# Side-chain replacements in a nanobody against a DUF3291 domain-containing protein

Target, a DUF3291 domain-containing protein: MNKFHLAQVNIAKMLGSFNDPVMKPFFDNVERMNAIADSSPGFVWRLKDEDKEEATHLFKEDNLIINLSVWESPKDLFNYTYHSGHIEVFKRKKEWFSKLKMLHMAFWYIPEHTKPSIKEAHNRLMYINAYGETPYAFNFKNIFSAEDALDYKPITQ

Starting nanobody, numbered sequentially rather than by an antibody scheme: EVQLVESGGGLVQPGGSLRLSCAASGVTFSDYLMGWFRQAPGKGREFVATHSISNNRGRTNYADSVKGRFTISRDNAGNSVYLQMNSLRAEDTAVYYCLFDPNPGRGPFFSDYYWGQGTQVTVSS

Backbone model:
Amino acid sequence: MNKFHLAQVNIAKMLGSFNDPVMKPFFDNVERMNAIADSSPGFVWRLKDEDKEEATHLFKEDNLIINLSVWESPKDLFNYTYHSGHIEVFKRKKEWFSKLKMLHMAFWYIPEHTKPSIKEAHNRLMYINAYGETPYAFNFKNIFSAEDALDYKPITQ
Amino acid sequence: EVQLVESGGGLVQPGGSLRLSCAASGVTFSDYLMGWFRQAPGKGREFVATHSISNNRGRTNYADSVKGRFTISRDNAGNSVYLQMNSLRAEDTAVYYCLFDPNPGRGPFFSDYYWGQGTQVTVSS
Repeated sequence: MNKFHLAQVNIAKMLGSFNDPVMKPFFDNVERMNAIADSSPGFVWRLKDEDKEEATHLFKEDNLIINLSVWESPKDLFNYTYHSGHIEVFKRKKEWFSKLKMLHMAFWYIPEHTKPSIKEAHNRLMYINAYGETPYAFNFKNIFSAEDALDYKPITQ
Repeated sequence: EVQLVESGGGLVQPGGSLRLSCAASGVTFSDYLMGWFRQAPGKGREFVATHSISNNRGRTNYADSVKGRFTISRDNAGNSVYLQMNSLRAEDTAVYYCLFDPNPGRGPFFSDYYWGQGTQVTVSS
């Protein structure tokens, strides 16, 4: 009985503010990039209209982009992530984004038909940065099953 | 500069075997992901298998369509991966591309992942 989907967050720090002309080519591509994700097999949901004040408060970073989405399985996310259509935006990333001093991506399981919050995403990112890949927060280097996540007891200290 | 060298493709009968190789040069990373995607005529590129290192342990993942027939492995130096393909079927016919991602935990905007040029596998009687 499959009762879980996979949540994914990744973050990026912009070199300029949302209104800075340097960012315009990136934002011109955002709708196309989102359409590719939305039409990918196994896509469930993505965050729209994020609360930028909440994001800034949680992450202690101005000019942060948060990509938060839900997928039916890790394999569906894997196929989307490494699809060749990402390469054009990827080649230009240094024009728009600075390097963060942390891991930028985390995956975790959520109950089917639920939606993750920015606060939960922040917690999962902090966890993987502190402890590496676990069933609570992981990435493509170490894929866990939903059963692994059900059996896992997160470190709370 | 990262370079990927693929080899081992060819023509084989159904039920036969092939072994693909992909060597990455110009890299020093210990925690990287390597693997294989394939592209059949008229289709998009699809996941086949990956090998990565996490907590000093090798991890593998397979597409359902190849699980039990294909085995991904990697040499002791960790810069080459192999795909042993057994019990090949006509639907396995494709160009096989090597994937290398030296920083899979950094997300799509900061990972400089690389593709090889591809090697043709043709399964035909």

Every structure and outcome here comes from computation, not from measurement.

## Mutant 1: P108W

Q: Pro108, in the binder's CDR3, rests against target Asn10. Is P108W predicted to make a weaker binder?

A: Not weaker, just about equivalent, so the starting design remains the running best. Trp108 adds a backbone hydrogen bond to target Asn10 and reaches Met33, Asn67 and Phe90. There seems to be room for a large ring, but filling it brings no clear benefit.

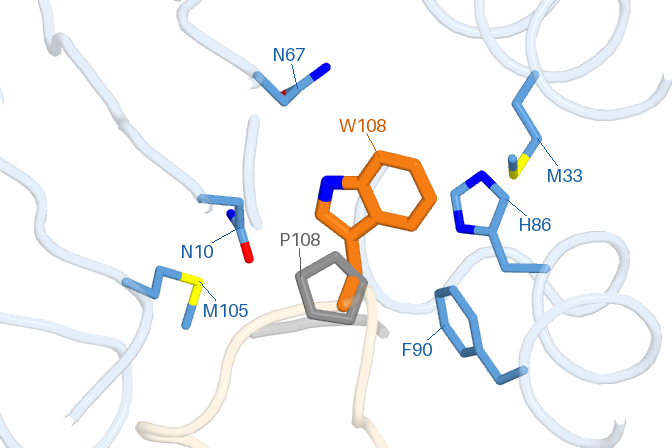
P108W near target Asn10, Met33, Asn67 and Phe90, with the old side chain gray, the new one orange and target residues blue. Each close-up shows one of several predicted models, with close polar atoms joined by dashes; the text counts only contacts that most of the models share.

## Mutant 2: S54L+R59L+L99I

Q: In the binder's CDR2, Ser54 hydrogen-bonds to target Glu133 and touches Lys141, while Arg59 hydrogen-bonds to target Asn142. CDR3 Leu99 lies against target Tyr82. What happens to predicted binding with S54L+R59L+L99I?

A: It likely drops sharply, and the mutant is discarded. No reliable bound arrangement emerges. Leucine cannot make either side-chain hydrogen bond, which may matter, but the three replacements cannot be separated.

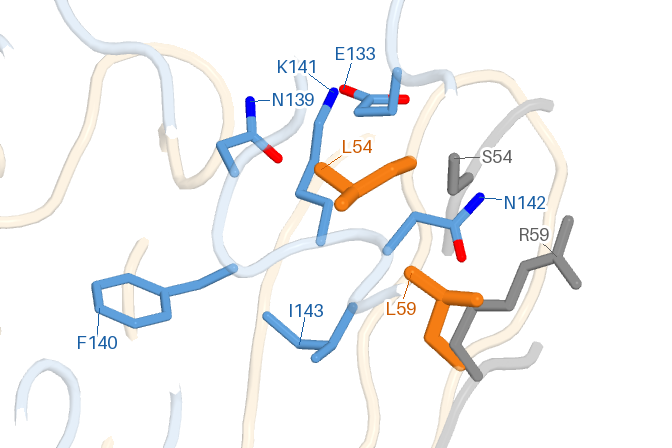
S54L and R59L laid onto the earlier design's pose, near target Glu133, Lys141 and Asn142.

## Mutant 3: F109P

Q: The binder's CDR3 Phe109 sits against target Phe26 and Asn67. Is F109P expected to bind less or more avidly than the running best?

A: More avidly, by prediction, and it becomes the running best. Pro109 only grazes target Phe90 and Lys93. Binder Asp31 gains a salt bridge to target Lys141, while binder Arg59 and Gly105 lose hydrogen bonds. These contacts do not explain the gain; perhaps proline restricts the loop to a useful shape.

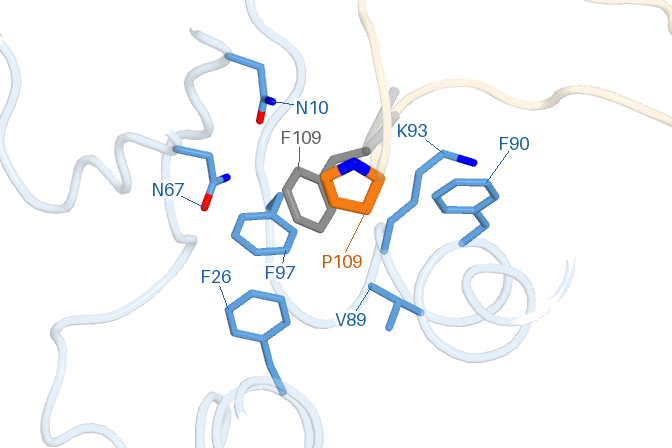
F109P among target Phe26, Asn67, Phe90 and Lys93.

## Mutant 4: S54H+G105M+G107A

Q: Binder Ser54 still bonds to target Glu133. In CDR3, Gly105 brushes target residues 103–105 and Asn139, and Gly107 brushes target Met105. Would S54H+G105M+G107A be a predicted gain or loss?

A: A large predicted loss, with no dependable pose, so nothing is kept. Histidine may be too bulky for the serine's place, or replacing both glycines may restrict the bends available to CDR3.

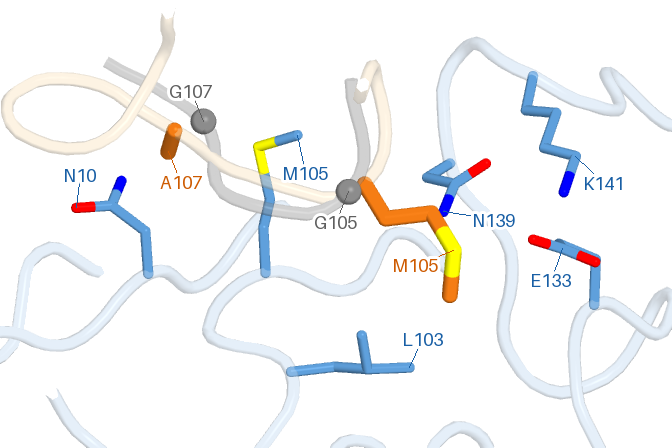
G105M and G107A near target Asn10, Leu103, Met105 and Asn139.

## Mutant 5: S52R+S54D+L99V

Q: The binder's CDR2 Ser52 hydrogen-bonds to the backbone of target Lys141. Ser54 bonds to target Glu133, and Leu99 touches target Tyr82. Does S52R+S54D+L99V weaken the binder in the model?

A: Yes, it is predicted to be much weaker and is set aside. Its placement on the target is uncertain. In the earlier pose, arginine would lie near target Lys141 and aspartate near Glu133, so like-charge repulsion is plausible. Valine also shortens the reach toward Tyr82.

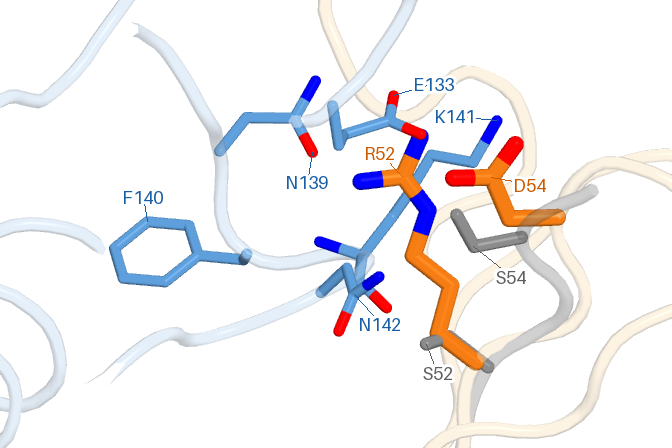
S52R and S54D laid onto the earlier design's pose, near target Glu133 and Lys141.

## Mutant 6: T50S+G107P+F110L

Q: The binder's CDR2 Thr50 contacts target Phe78. In CDR3, Gly107 grazes target Met105, and Phe110 lies against target Ala12, Phe97 and His104. How does predicted binding respond to T50S+G107P+F110L?

A: It likely stays put, as does the running best. Ser50 scarcely reaches target Phe78, but Pro107 meets Asn10 and His104. Leu110 keeps Phe97 and His104 and adds a backbone hydrogen bond to Lys93. Small gains and losses may cancel.

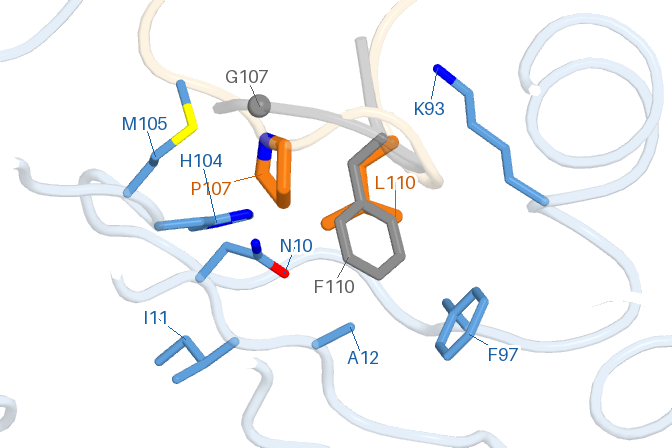
G107P and F110L near target Asn10, Lys93, Phe97 and His104.

## Mutant 7: L33A+S52D+Y113L

Q: The binder's CDR1 Leu33 touches target Phe140, and Ser52 bonds to the target's Lys141 backbone. CDR3 Tyr113 lies against target Tyr82 and Phe90 and hydrogen-bonds to the backbone of Thr81 and His83. Should L33A+S52D+Y113L bind less or more avidly?

A: Far less avidly, the prediction says, and it is dropped. No convincing complex forms. Alanine offers less hydrophobic surface, aspartate lacks serine's hydrogen-bond donor, and leucine has neither tyrosine's ring nor its hydroxyl. Any of these could contribute.

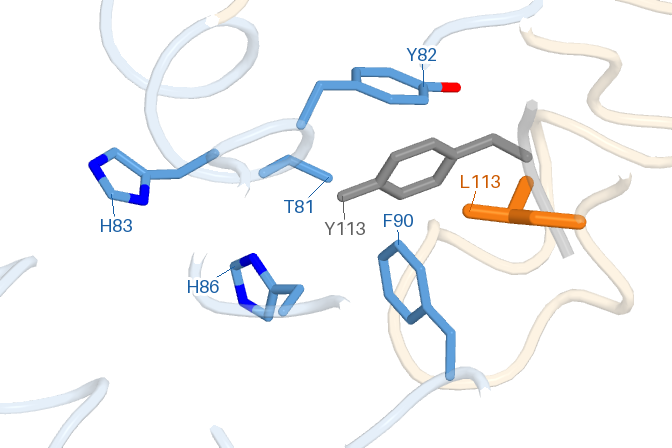
Y113L near target Thr81, Tyr82, His83 and Phe90.

## Mutant 8: L33I+L99F+P109S

Q: Binder Leu33 contacts target Phe140, Leu99 contacts target Tyr82, and Pro109 skims target Phe90 and Lys93. Is L33I+L99F+P109S a gain or a loss for modelled binding?

A: A large modelled loss, so the running best stands. With no trustworthy pose, the cause is open. The two leucine sites may be sensitive to shape as well as hydrophobicity, and serine may loosen CDR3.

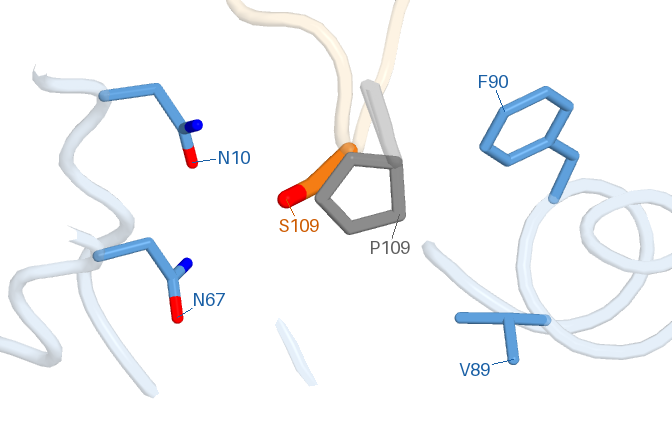
P109S laid onto the earlier design's pose, near target Asn10, Asn67, Val89 and Phe90.

## Mutant 9: F29S+R106Y+P108W

Q: The binder's CDR1 Phe29 has no consistent target contact. In CDR3, Arg106 touches target His104, and Pro108 now touches target Phe90. Is F29S+R106Y+P108W predicted to be a weaker binder?

A: Not weaker; stronger, in fact, according to the prediction, and all three replacements enter the running best. Ser29 also has no lasting contact. Tyr106 lies along target Lys101, Met102 and Leu103, while Trp108 meets Lys93, Lys94, Ser98 and Lys99. The backbone of binder residues 105 and 107–109 gains hydrogen bonds to target His104, Leu100 and Lys93.

A closer fit of CDR3 along this stretch may explain the gain. P108W alone is neutral in mutant 1, so any benefit from it probably depends on the other replacements.

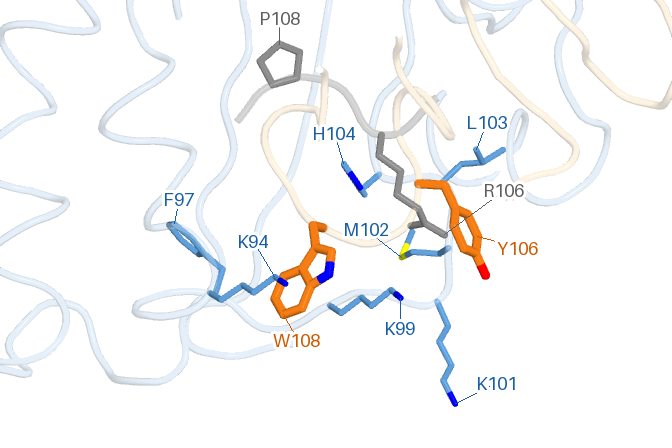
R106Y and P108W, with the old binder laid onto the new pose, near target Lys94, Lys99, Lys101 and Leu103.

## Mutant 10: I53W+S54R+F110Y

Q: The binder's CDR2 Ile53 grazes target Lys141, Ser54 bonds to target Glu133, and Phe110 now contacts target Phe26, Phe90 and Phe97. What does I53W+S54R+F110Y do to predicted binding?

A: It likely falls steeply, and the mutant is not kept. Trp53 finds no steady partner. Arg54 forms a salt bridge with target Glu133, and Tyr110 hydrogen-bonds to the backbone of target Lys13 and Ser98. However, binder Gly105 loses its bond to target His104, and Tyr106 leaves target Lys101 and Met102. Attractive new contacts may come at the expense of the wider fit.

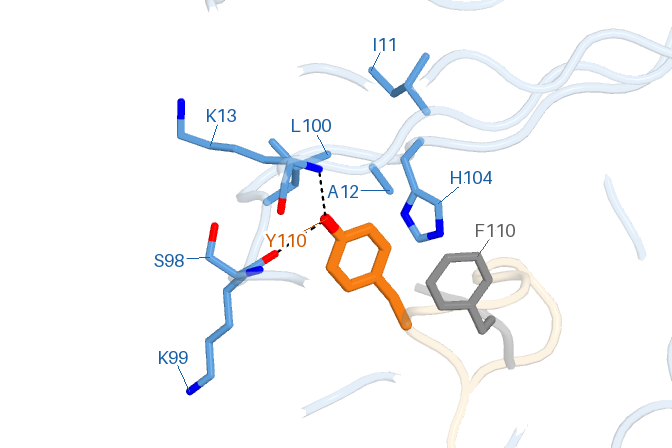
F110Y, with the old binder laid onto the new pose, near target Ala12, Lys13, Ser98 and His104.

## Mutant 11: T50W+R59Q+G105Q

Q: Binder Thr50 touches target Phe78, Arg59 again hydrogen-bonds to target Asn142, and Gly105 pairs backbone to backbone with target His104. Is T50W+R59Q+G105Q expected to bind less or more avidly than the running best?

A: More avidly in the model, making it the new running best. The pose shifts. Trp50 covers target Lys75 as well as Phe78. Gln59 keeps the Asn142 bond and adds one to the backbone of target Ile143, and Gln105 rests on target Leu103 and Lys141. Binder Phe47 gains target Lys75 and Asn79, although Tyr106 leaves target residues 101–103. Broader coverage of the Phe78 helix and extra polar bonds may both help, but no replacement can take sole credit.

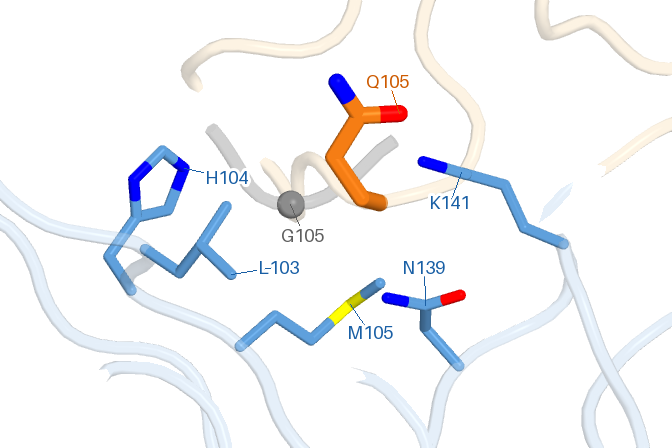
G105Q near target Leu103, His104 and Lys141.

## Mutant 12: P104S+W108S+D112M

Q: In the binder's CDR3, Pro104 touches target Phe140 and Lys141. Trp108 now lies against target Phe26, Val30, His86 and Val89, and Asp112 forms a salt bridge with target Lys93. Would P104S+W108S+D112M be a predicted gain or loss?

A: A predicted loss, so it is discarded. Ser104 and Ser108 hydrogen-bond to target Lys141 and His104, respectively, and Met112 meets target Ile87 and Phe90. These contacts probably fail to repay the lost tryptophan packing and salt bridge. Binder Ser54 and Gln59 also lose hydrogen bonds.

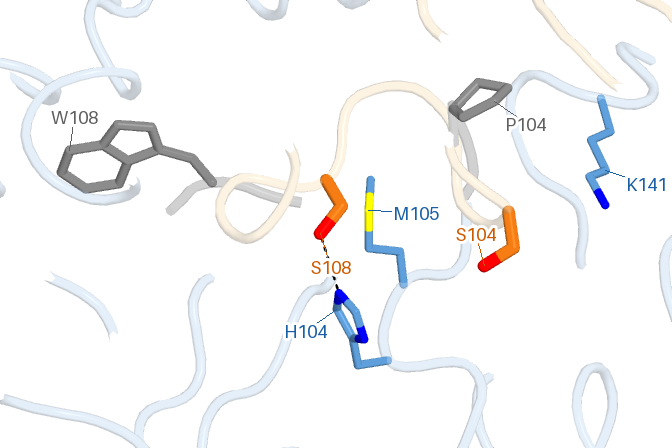
P104S and W108S, with the old binder laid onto the new pose, near target His104, Met105 and Lys141.

## Mutant 13: L33Y

Q: Binder Leu33 now rests on target Phe78. Does L33Y make a weaker binder in the prediction?

A: Yes, a much weaker one is predicted, and leucine stays. Tyr33 touches both target Phe78 and Tyr82, but binder Phe47 and Trp50 lose target Lys75, and Ser52 loses its bond to the target's Phe140 backbone. The larger ring may displace its neighbours. Since alanine and isoleucine also appear in poorly performing mutants, this site may need leucine's particular shape.

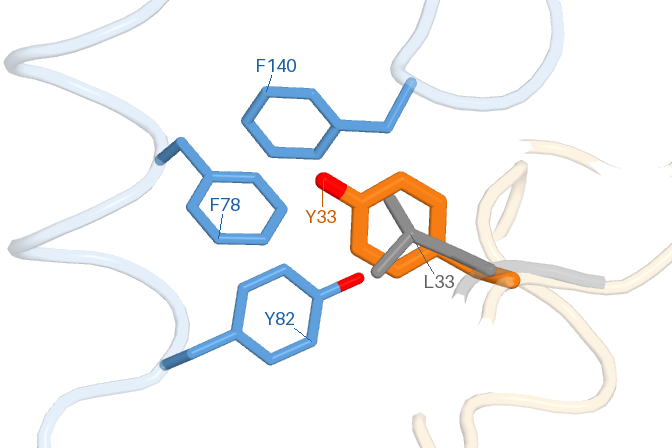
L33Y near target Phe78, Tyr82 and Phe140.

## Mutant 14: F110Q

Q: Binder Phe110 contacts target Ala12, Phe97 and His104. What happens to predicted binding with F110Q?

A: It likely holds about level, and the running best is unchanged. Gln110 touches target Lys99 and His104 and hydrogen-bonds to the Leu100 backbone. Binder Trp108 picks up target Phe97, while Ser54 and Gln59 lose hydrogen bonds. Together with the leucine in mutant 6, this suggests that position 110 does not need a ring.

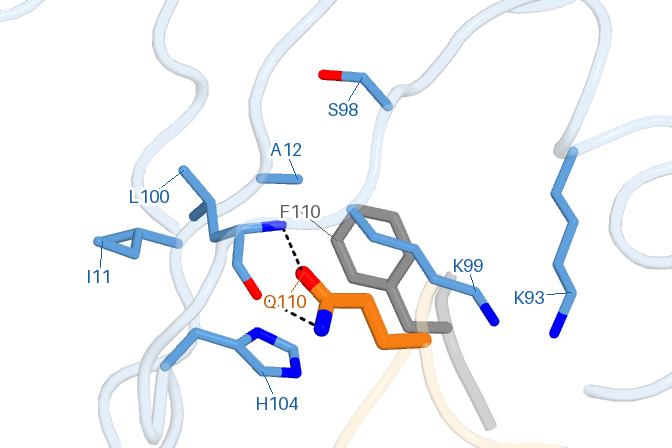
F110Q near target Ala12, Lys99, Leu100 and His104.

## Mutant 15: W50T+S54G+Y113P

Q: Binder Trp50 covers target Lys75 and Phe78, and Ser54 bonds to target Glu133. Tyr113 contacts target Tyr82, Ile87 and Phe90 and bonds to the Thr81 backbone. Should W50T+S54G+Y113P bind less or more avidly?

A: Much less avidly, by prediction, and it is set aside. Thr50 keeps only target Phe78, Gly54 has no stable contact, and Pro113 loses target Ile87 and the Thr81 bond. Binder Ser52 also lets go of target Phe140 and Lys141. Trimming all three side chains probably removes several supports at once.

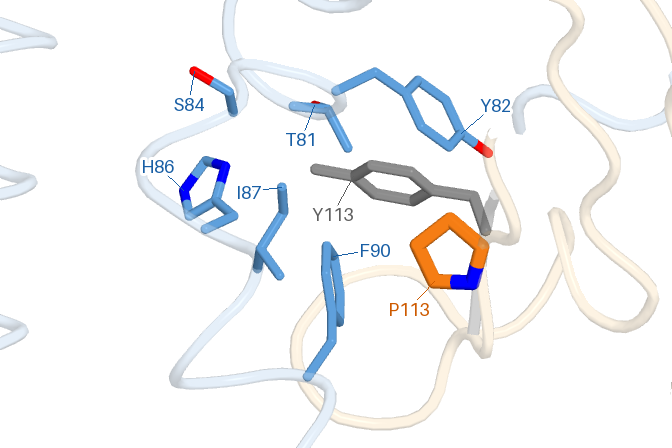
Y113P near target Thr81, Tyr82, Ile87 and Phe90.

## The final design and what the target favors

The overall best is mutant 11, which carries F29S+T50W+R59Q+G105Q+R106Y+P108W+F109P. It is predicted to bind far better than the start, with a confidently modelled interface.

Final sequence: EVQLVESGGGLVQPGGSLRLSCAASGVTSSDYLMGWFRQAPGKGREFVAWHSISNNRGQTNYADSVKGRFTISRDNAGNSVYLQMNSLRAEDTAVYYCLFDPNPQYGWPFSDYYWGQGTQVTVSS

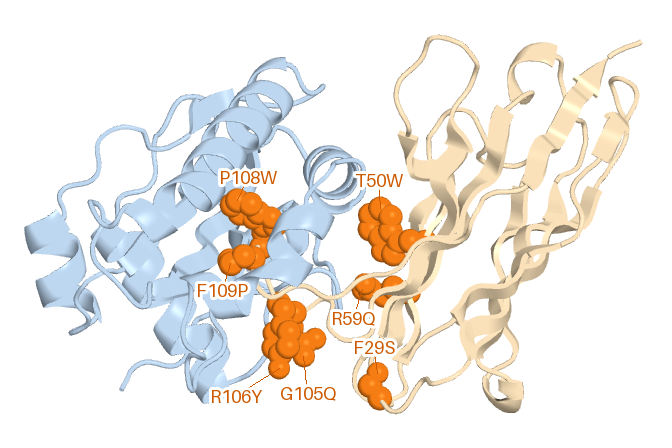
The final complex, with the target pale blue, the binder pale orange and side chains that differ from the start as orange spheres.

The predictions favor hydrophobic and aromatic cover for the target's helical Phe78 and Tyr82, supplied by binder Leu33, Phe37, Phe47, Trp50, Leu99, Tyr113 and Trp115. In CDR3, they favor proline at 109, with tryptophan beside it at 108 to reach target Phe26, Val30, His86 and Val89. Position 110 is more forgiving, accepting glutamine and, in combination, leucine.

The target's Glu133 and its Phe140–Ile143 loop appear to suit neutral hydrogen-bonding side chains: serines at binder positions 52 and 54, and glutamine at 59. Binder Asp31, Asp64 and Asp112 pair with target Lys141, Lys75 and Lys93, respectively.

The clearest thing to avoid is tyrosine at binder position 33. Every mutant that replaces binder Ser52, Ser54, Leu99 or Tyr113 also fares far worse, though none of these positions is tested alone. Overall, the predictions favor replacements that extend this network of contacts without unseating the residues around them.